User: What surface of the target does this minibinder cover? The target is the bacterial molybdopterin synthase catalytic subunit, and the binder has 64 residues.

Target: MKKIFTQREPIEIGLILAENSMPHDGSDVVFIGKVRNNSRSKEVLFIDYEIYDSMAIKEMSKIADEAIEKWNLSRVIIVHRYGRVNIGEASIVIITSSPHREESYSGSRYIIDEIKKRVPIWKKEYYTDGSEWIGDRN

Starting binder: MKRVSDMTREELERRLDELEREMTRLIRALYENSSGSREKRELLQKAMRSIMKELKEIERELAR

Predicted starting complex, target first:
Amino acid sequence: MKKIFTQREPIEIGLILAENSMPHDGSDVVFIGKVRNNSRSKEVLFIDYEIYDSMAIKEMSKIADEAIEKWNLSRVIIVHRYGRVNIGEASIVIITSSPHREESYSGSRYIIDEIKKRVPIWKKEYYTDGSEWIGDRN
Amino acid sequence: MKRVSDMTREELERRLDELEREMTRLIRALYENSSGSREKRELLQKAMRSIMKELKEIERELAR
Repeated sequence: MKKIFTQREPIEIGLILAENSMPHDGSDVVFIGKVRNNSRSKEVLFIDYEIYDSMAIKEMSKIADEAIEKWNLSRVIIVHRYGRVNIGEASIVIITSSPHREESYSGSRYIIDEIKKRVPIWKKEYYTDGSEWIGDRN
Repeated sequence: MKRVSDMTREELERRLDELEREMTRLIRALYENSSGSREKRELLQKAMRSIMKELKEIERELAR
């Protein structure tokens, strides 16, 4: 099962976790990427994420399919935000599910690493001193 | 250059593929330049925004 979303709204992580996987799954691995209050030795106000959403969904879907094939995952959920994301909020949530934990971990790590390299989502960090930084979503 | 409104469906699809491939290259370049100069990163982002604008125009035309 594969679910790929992009959204401006805060991610309802509790609702996503309440949705169960298959009865034969013995593991769920959850990765939550959050906005920290400090980056590049500066205090962060917030991050604005820019996205080309149709391509972002297609690329994340391909990455999920690759992970499913490599590790025989039963479930992949990816939710990435765009627009303004505040300190402490999740910018991305990834859930991988499988009968055994090793495959869920491997799938999760693969997915986040490939997203950084392939998906057209990029960020602008705004700092309390009025300066800004532009880069990849990492 | 030919305007998006003047392209055939086949031309629009070919251009979409071309621009998505260029977007992929720019995303990788931005990732590789995360520690690079601010000027380089700003140029990459400007190119990505320009491509995104044209991609959105093509998608609207294809949806007609």

Advisor: Two binder helices lie across a patch of target strands, loops and helices. The target's Y52, M55, V119, P120 and W122 offer nonpolar surface, with charged residues such as E50, K58 and K117 alongside, and the site extends to the stretch from E132 to R137. All structures and effects on binding described here are computed by a model, not measured.

User: What does Y31->W do to the binder?

Advisor: Y31->W is predicted to be harmful. In the binder's first helix, Y31 rests against the target's K116 and K117. Tryptophan keeps both contacts and also reaches the target's D136, so the contacts alone don't explain the loss.

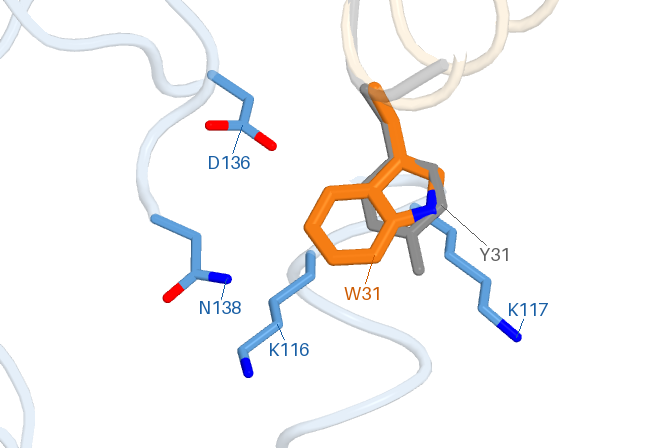
Y31->W, with the old side chain gray, the new one orange, and target K116, K117, D136 and N138 blue. In every panel, a dashed line is a polar contact in that particular model; the text goes by what most predictions agree on, which may be fewer bonds.

User: How about E20->P/Q45->N?

Advisor: This mutant comes out behind in the prediction. Binder E20, in the first helix, touches target M55 and forms a salt bridge with K58, while binder Q45, in the second, lies against target W122 and I134. The mutant cannot be placed reliably. Proline removes the charge and may distort the helix, but the effects of the two changes can't be separated.

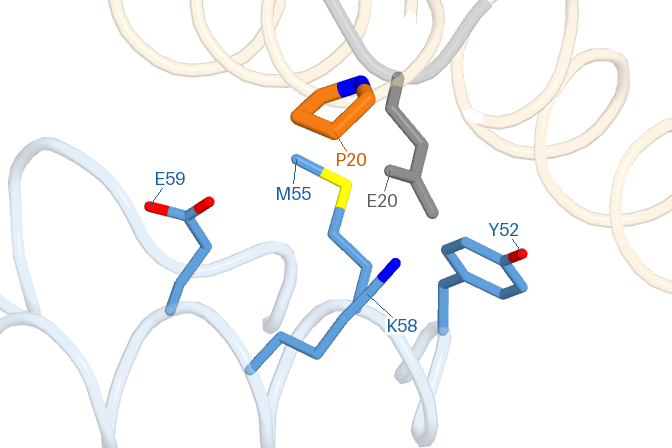
E20->P overlaid on the earlier design's pose, with target Y52, M55, K58 and E59.

User: And T24->W?

Advisor: T24->W gives a large predicted loss. The threonine, in the first helix, only grazes target M55, and with tryptophan the binder's position becomes uncertain. Possibly there is too little room between helix and target for such a large ring.

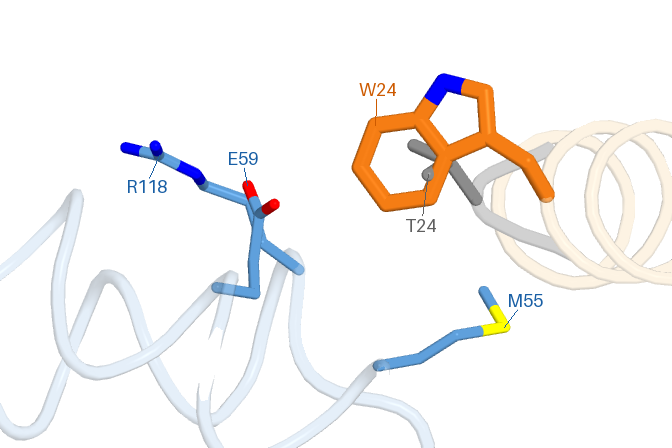
T24->W beside target M55, E59 and R118.

User: What happens with L30->Q?

Advisor: L30->Q is predicted to be harmless, but it brings no gain and is not kept. Leucine in the first helix meets the target loop at G135 and D136. Glutamine retains only G135, while binder R49 picks up target W133. This spot seems to accept a polar side chain as readily as a nonpolar one.

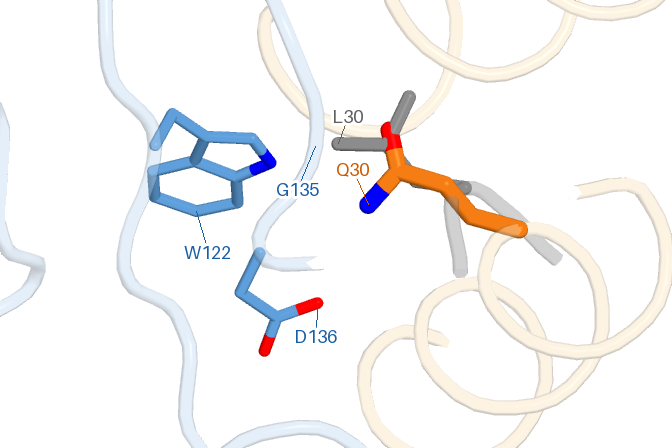
L30->Q with target W122, G135 and D136.

User: What about I27->F?

Advisor: With I27->F, the modelled interface deteriorates. Isoleucine in the first helix nestles against target R118, V119 and P120, and no dependable arrangement emerges for the mutant. Both side chains are hydrophobic, so the ring's size or shape is the likelier problem.

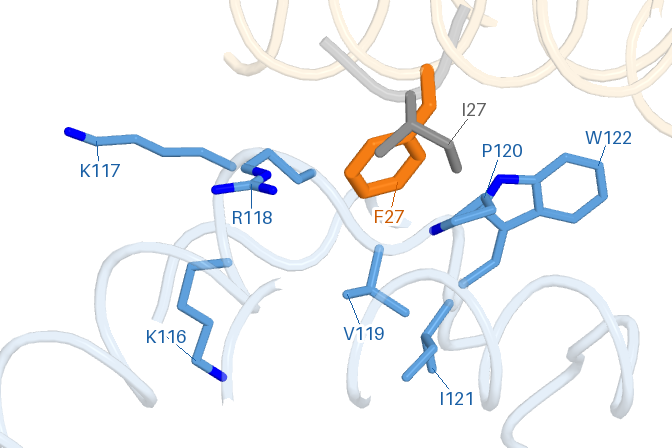
I27->F with the target segment from K116 to W122.

User: How does E20->F fare?

Advisor: E20->F is a predicted loss, and the mutant's contacts are uncertain. Phenylalanine could in principle lie against target M55 as the glutamate does, but it cannot form the salt bridge to target K58, which may account for the result.

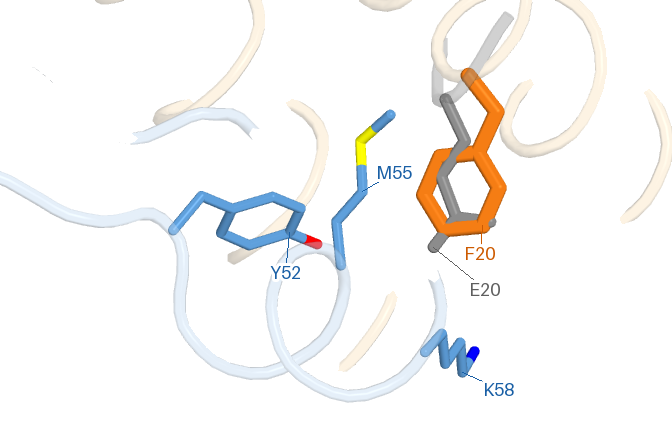
E20->F near target Y52, M55 and K58.

User: And I27->E?

Advisor: I27->E comes out far behind in the prediction, with no clear placement on the target. Where isoleucine covers target R118, V119 and P120, glutamate would bring a charge against largely nonpolar surface. Stripping water from that charge probably costs more than the nearby arginine could repay.

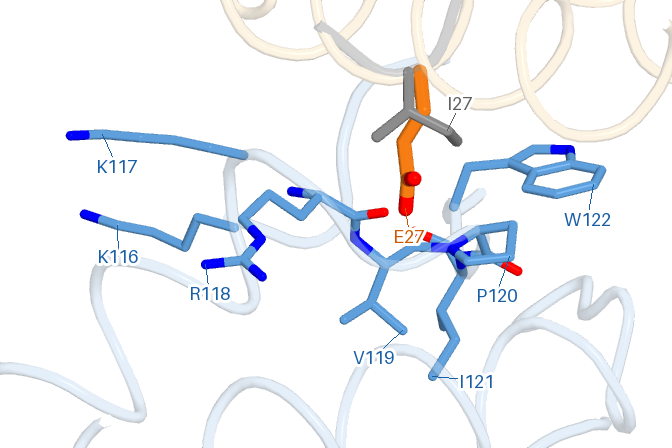
I27->E overlaid on the earlier design's pose, with target K116 through W122.

User: What does R41->Q do?

Advisor: R41->Q leaves the prediction about level and is not carried forward. Arginine in the second helix lies on target W133 and hydrogen bonds to the backbone of I134. Glutamine merely brushes target R40, and binder L30 loses target G135. Those contacts may be worth little, or removing a positive charge near target R40 may offset their loss.

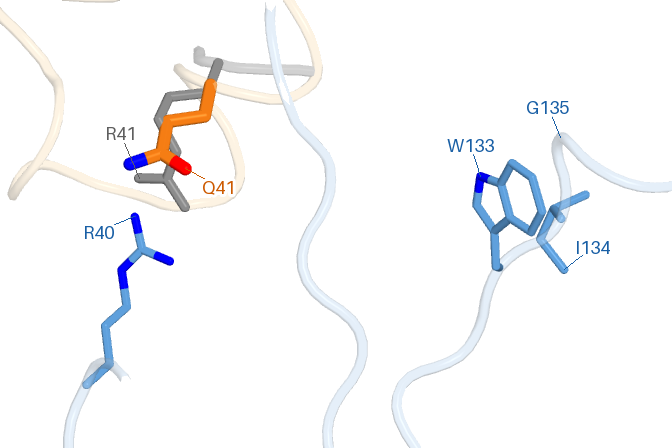
R41->Q with target R40, W133, I134 and G135.

User: How about M52->S?

Advisor: M52->S is predicted to be harmless, and the starting binder remains the best design so far. Methionine in the second helix spans target Y52 and W122, whereas serine reaches only W122. Meanwhile binder Q45 gains a hydrogen bond to the backbone of target K123, and binder R49 settles against target E50, which may compensate.

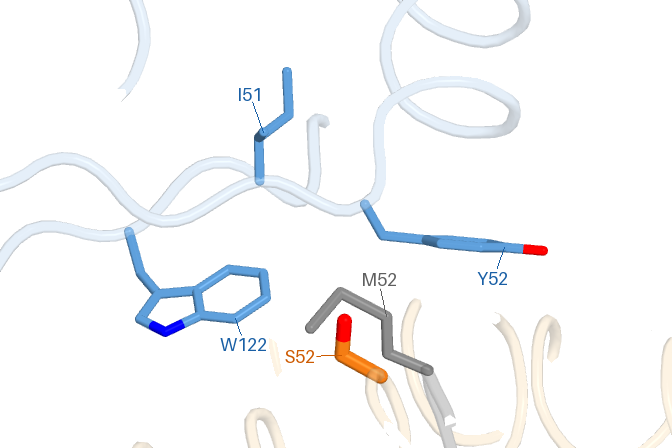
M52->S beside target I51, Y52 and W122.

User: What about R28->K/E59->L?

Advisor: The pair is predicted to be very harmful, and its binding geometry is unresolved. Binder R28, in the first helix, has only a glancing contact with target K117. Binder E59, in the second, hydrogen bonds to target Y52 and S54 and leans on that tyrosine. Leucine's side chain cannot make those bonds, a plausible cause, though the lysine may contribute.

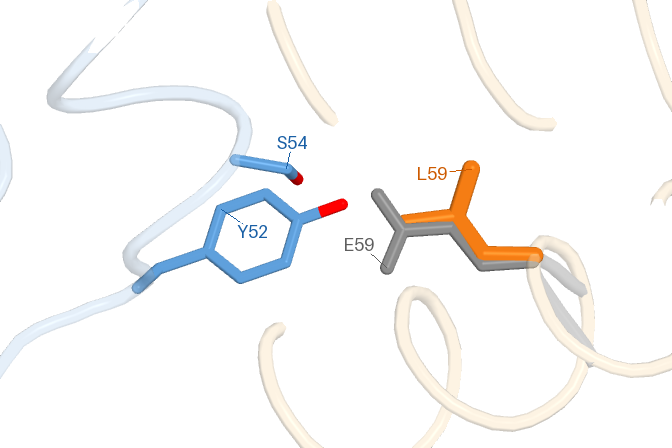
E59->L overlaid on the earlier design's pose, with target Y52 and S54.

User: And M52->R?

Advisor: M52->R brings a large predicted gain, making this the best design so far. Like methionine, arginine lies along target Y52 and W122, but it adds a salt bridge to target E50 and a hydrogen bond to the backbone of I51. It probably suits the site because its long stem covers the aromatic rings while its charged tip reaches polar partners.

Elsewhere, binder M23 gains contact with target Y52, binder E42 meets target I134, and binder Q45 hydrogen bonds to the backbone of target K123.

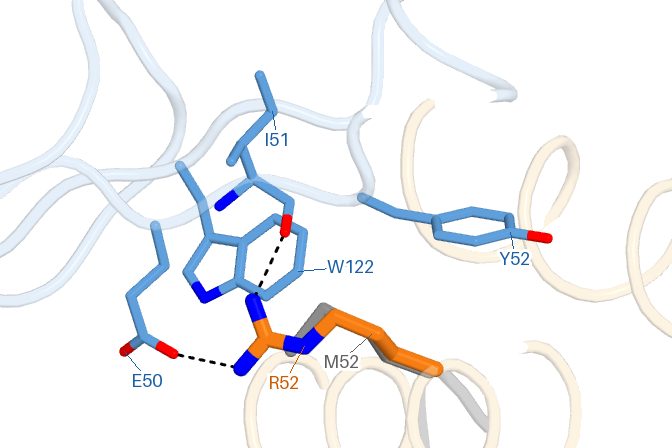
M52->R with target E50, I51, Y52 and W122.

User: Starting from that design, what does R52->Y do?

Advisor: The modelled interface deteriorates sharply with R52->Y, so arginine stays. The new tyrosine still touches target Y52 and W122 but lacks the links to E50 and the I51 backbone. Other contacts shift too, with binder R41 letting go of target W133 and I134. Methionine, serine and tyrosine all lack arginine's polar links, which suggests that these are its advantage.

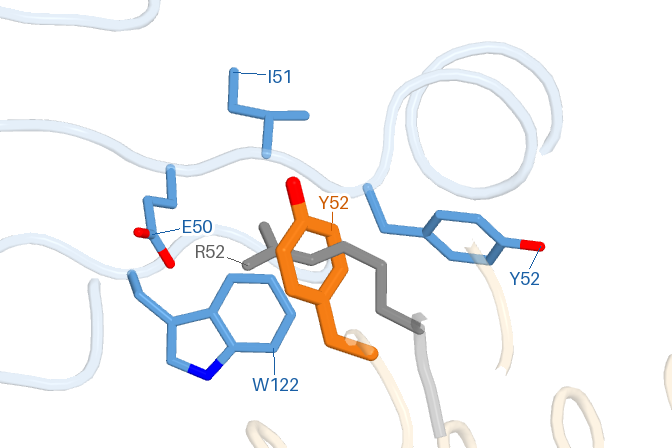
Binder R52->Y with target E50, I51, Y52 and W122.

User: How does E20->I fare?

Advisor: E20->I is a large predicted loss, leaving no trustworthy picture of the complex. Glutamate's pairing with target K58 is again impossible, and isoleucine, though chemically suited to target M55, is no substitute. Together with phenylalanine, this points to a need for the negative charge.

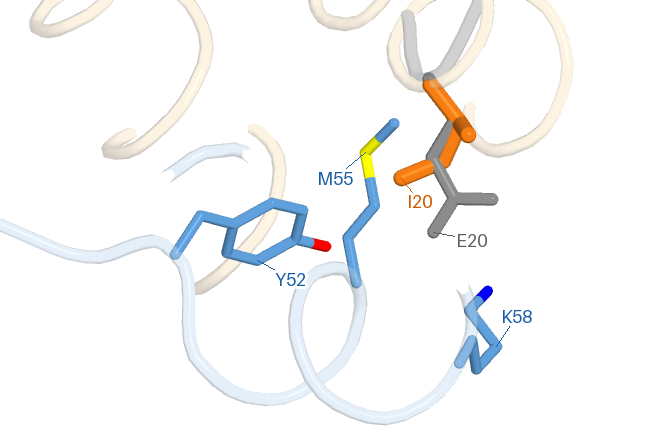
E20->I overlaid on the earlier design's pose, with target Y52, M55 and K58.

User: What happens with I27->V?

Advisor: I27->V comes out ahead in the prediction and is kept alongside R52. Valine touches the same target residues, R118, V119 and P120, so the contacts offer no direct explanation. Given the losses with phenylalanine and glutamate, a compact nonpolar side chain may simply fit best.

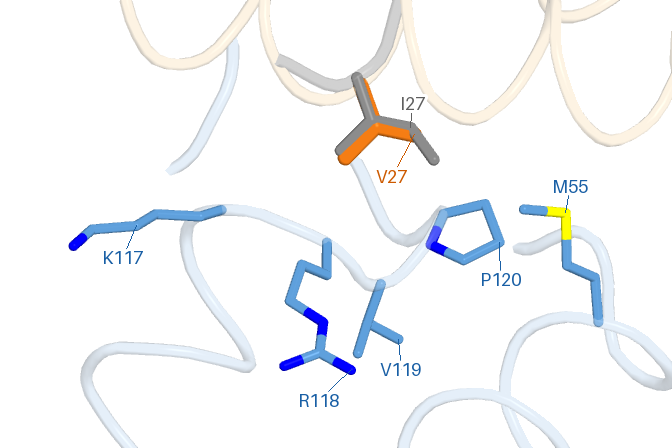
I27->V with target M55, K117, R118, V119 and P120.

User: And Q45->V/K56->E?

Advisor: The modelled interface improves, and both changes join the best design so far. Binder Q45 touches target W122 and I134 and hydrogen bonds to the backbones of K123 and G135; valine trades this for nonpolar contact with target W122 and W133. Farther along the second helix, K56 skims target Y52 and D53, whereas glutamate rests on Y52.

Binder M23, Y31 and S34 gain contacts with target W122, D136 and G135 respectively, while binder L30 leaves the target loop and binder R41 loses its bond to target I134. Valine may suit the two tryptophans, but neither change can be credited alone.

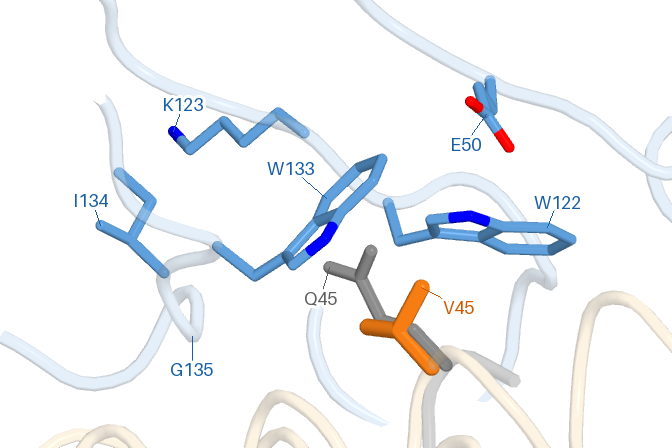
Q45->V with target E50, W122, K123, W133, I134 and G135.

User: What about E32->S/E59->M?

Advisor: This mutant is predicted to be harmful and is dropped. Binder E32, in the first helix, hardly reaches target R137, and serine has no steady partner. Methionine at binder position 59 loses the hydrogen bonds to target Y52 and S54 and only grazes the tyrosine. Among other shifts, binder S34 loses a bond to the backbone of target D136. The glutamate at 59 again looks useful, although it is never changed alone.

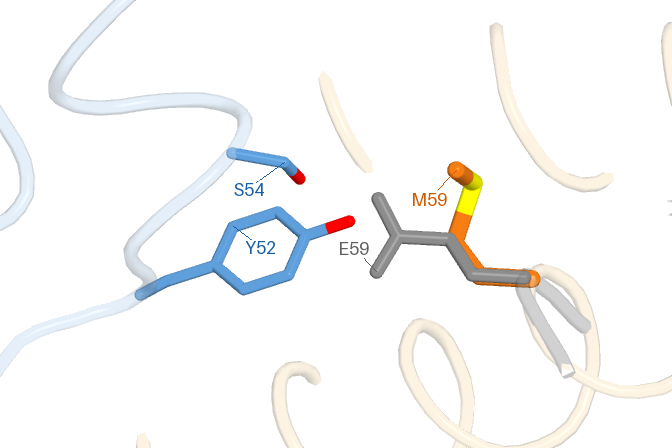
E59->M beside target Y52 and S54.

User: How does R38->H/V45->L fare?

Advisor: It comes out far behind in the prediction, and neither change is kept. Binder R38, in the second helix, forms a salt bridge with target E132 despite the like charge of target K42 nearby; histidine makes a hydrogen bond to E132 instead. Leucine touches target W122 and W133 as valine does, but binder M23, Y31 and S34 lose their contacts with target W122, D136 and G135. The missing salt bridge, a shift caused by the bulkier leucine, or both could be responsible.

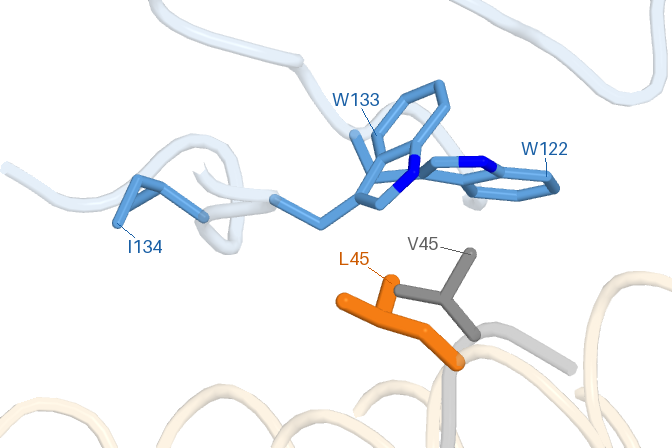
V45->L with target W122, W133 and I134.

User: Which design is best overall?

Advisor: The one carrying I27->V/Q45->V/M52->R/K56->E, which comes out far ahead of the start in the prediction and has a confidently modelled interface.

Final binder: MKRVSDMTREELERRLDELEREMTRLVRALYENSSGSREKRELLVKAMRSIRKELEEIERELAR

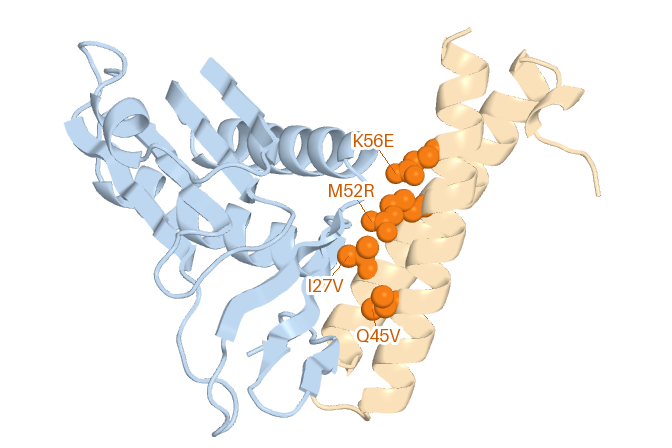
The final complex, with the target pale blue, the binder pale orange, and side chains that differ from the start as orange spheres.

User: What does this target want from a binder?

Advisor: The predictions favor closely fitted nonpolar contacts flanked by matched charges. The clearest preferences are arginine at binder position 52, covering target Y52 and W122 while pairing with E50; a small hydrophobic residue at binder position 27, against target V119 and P120; and glutamate at binder position 20, facing target K58.

Paired changes give less direct support to binder V45 on the target's tryptophans, binder E56 and E59 around target Y52, and binder R38 beside target E132. Tyrosine is preferred to tryptophan at binder position 31. Binder M23, M48 and L55 add nonpolar contact and R49 adds a salt bridge, though no mutant probes them, while binder positions 30 and 41 tolerate glutamine in the starting design.

The predictions argue against a bulky ring at binder position 24 or 27, a negative charge at 27, and nonpolar replacements for the glutamate at 20 and, less certainly, the one at 59.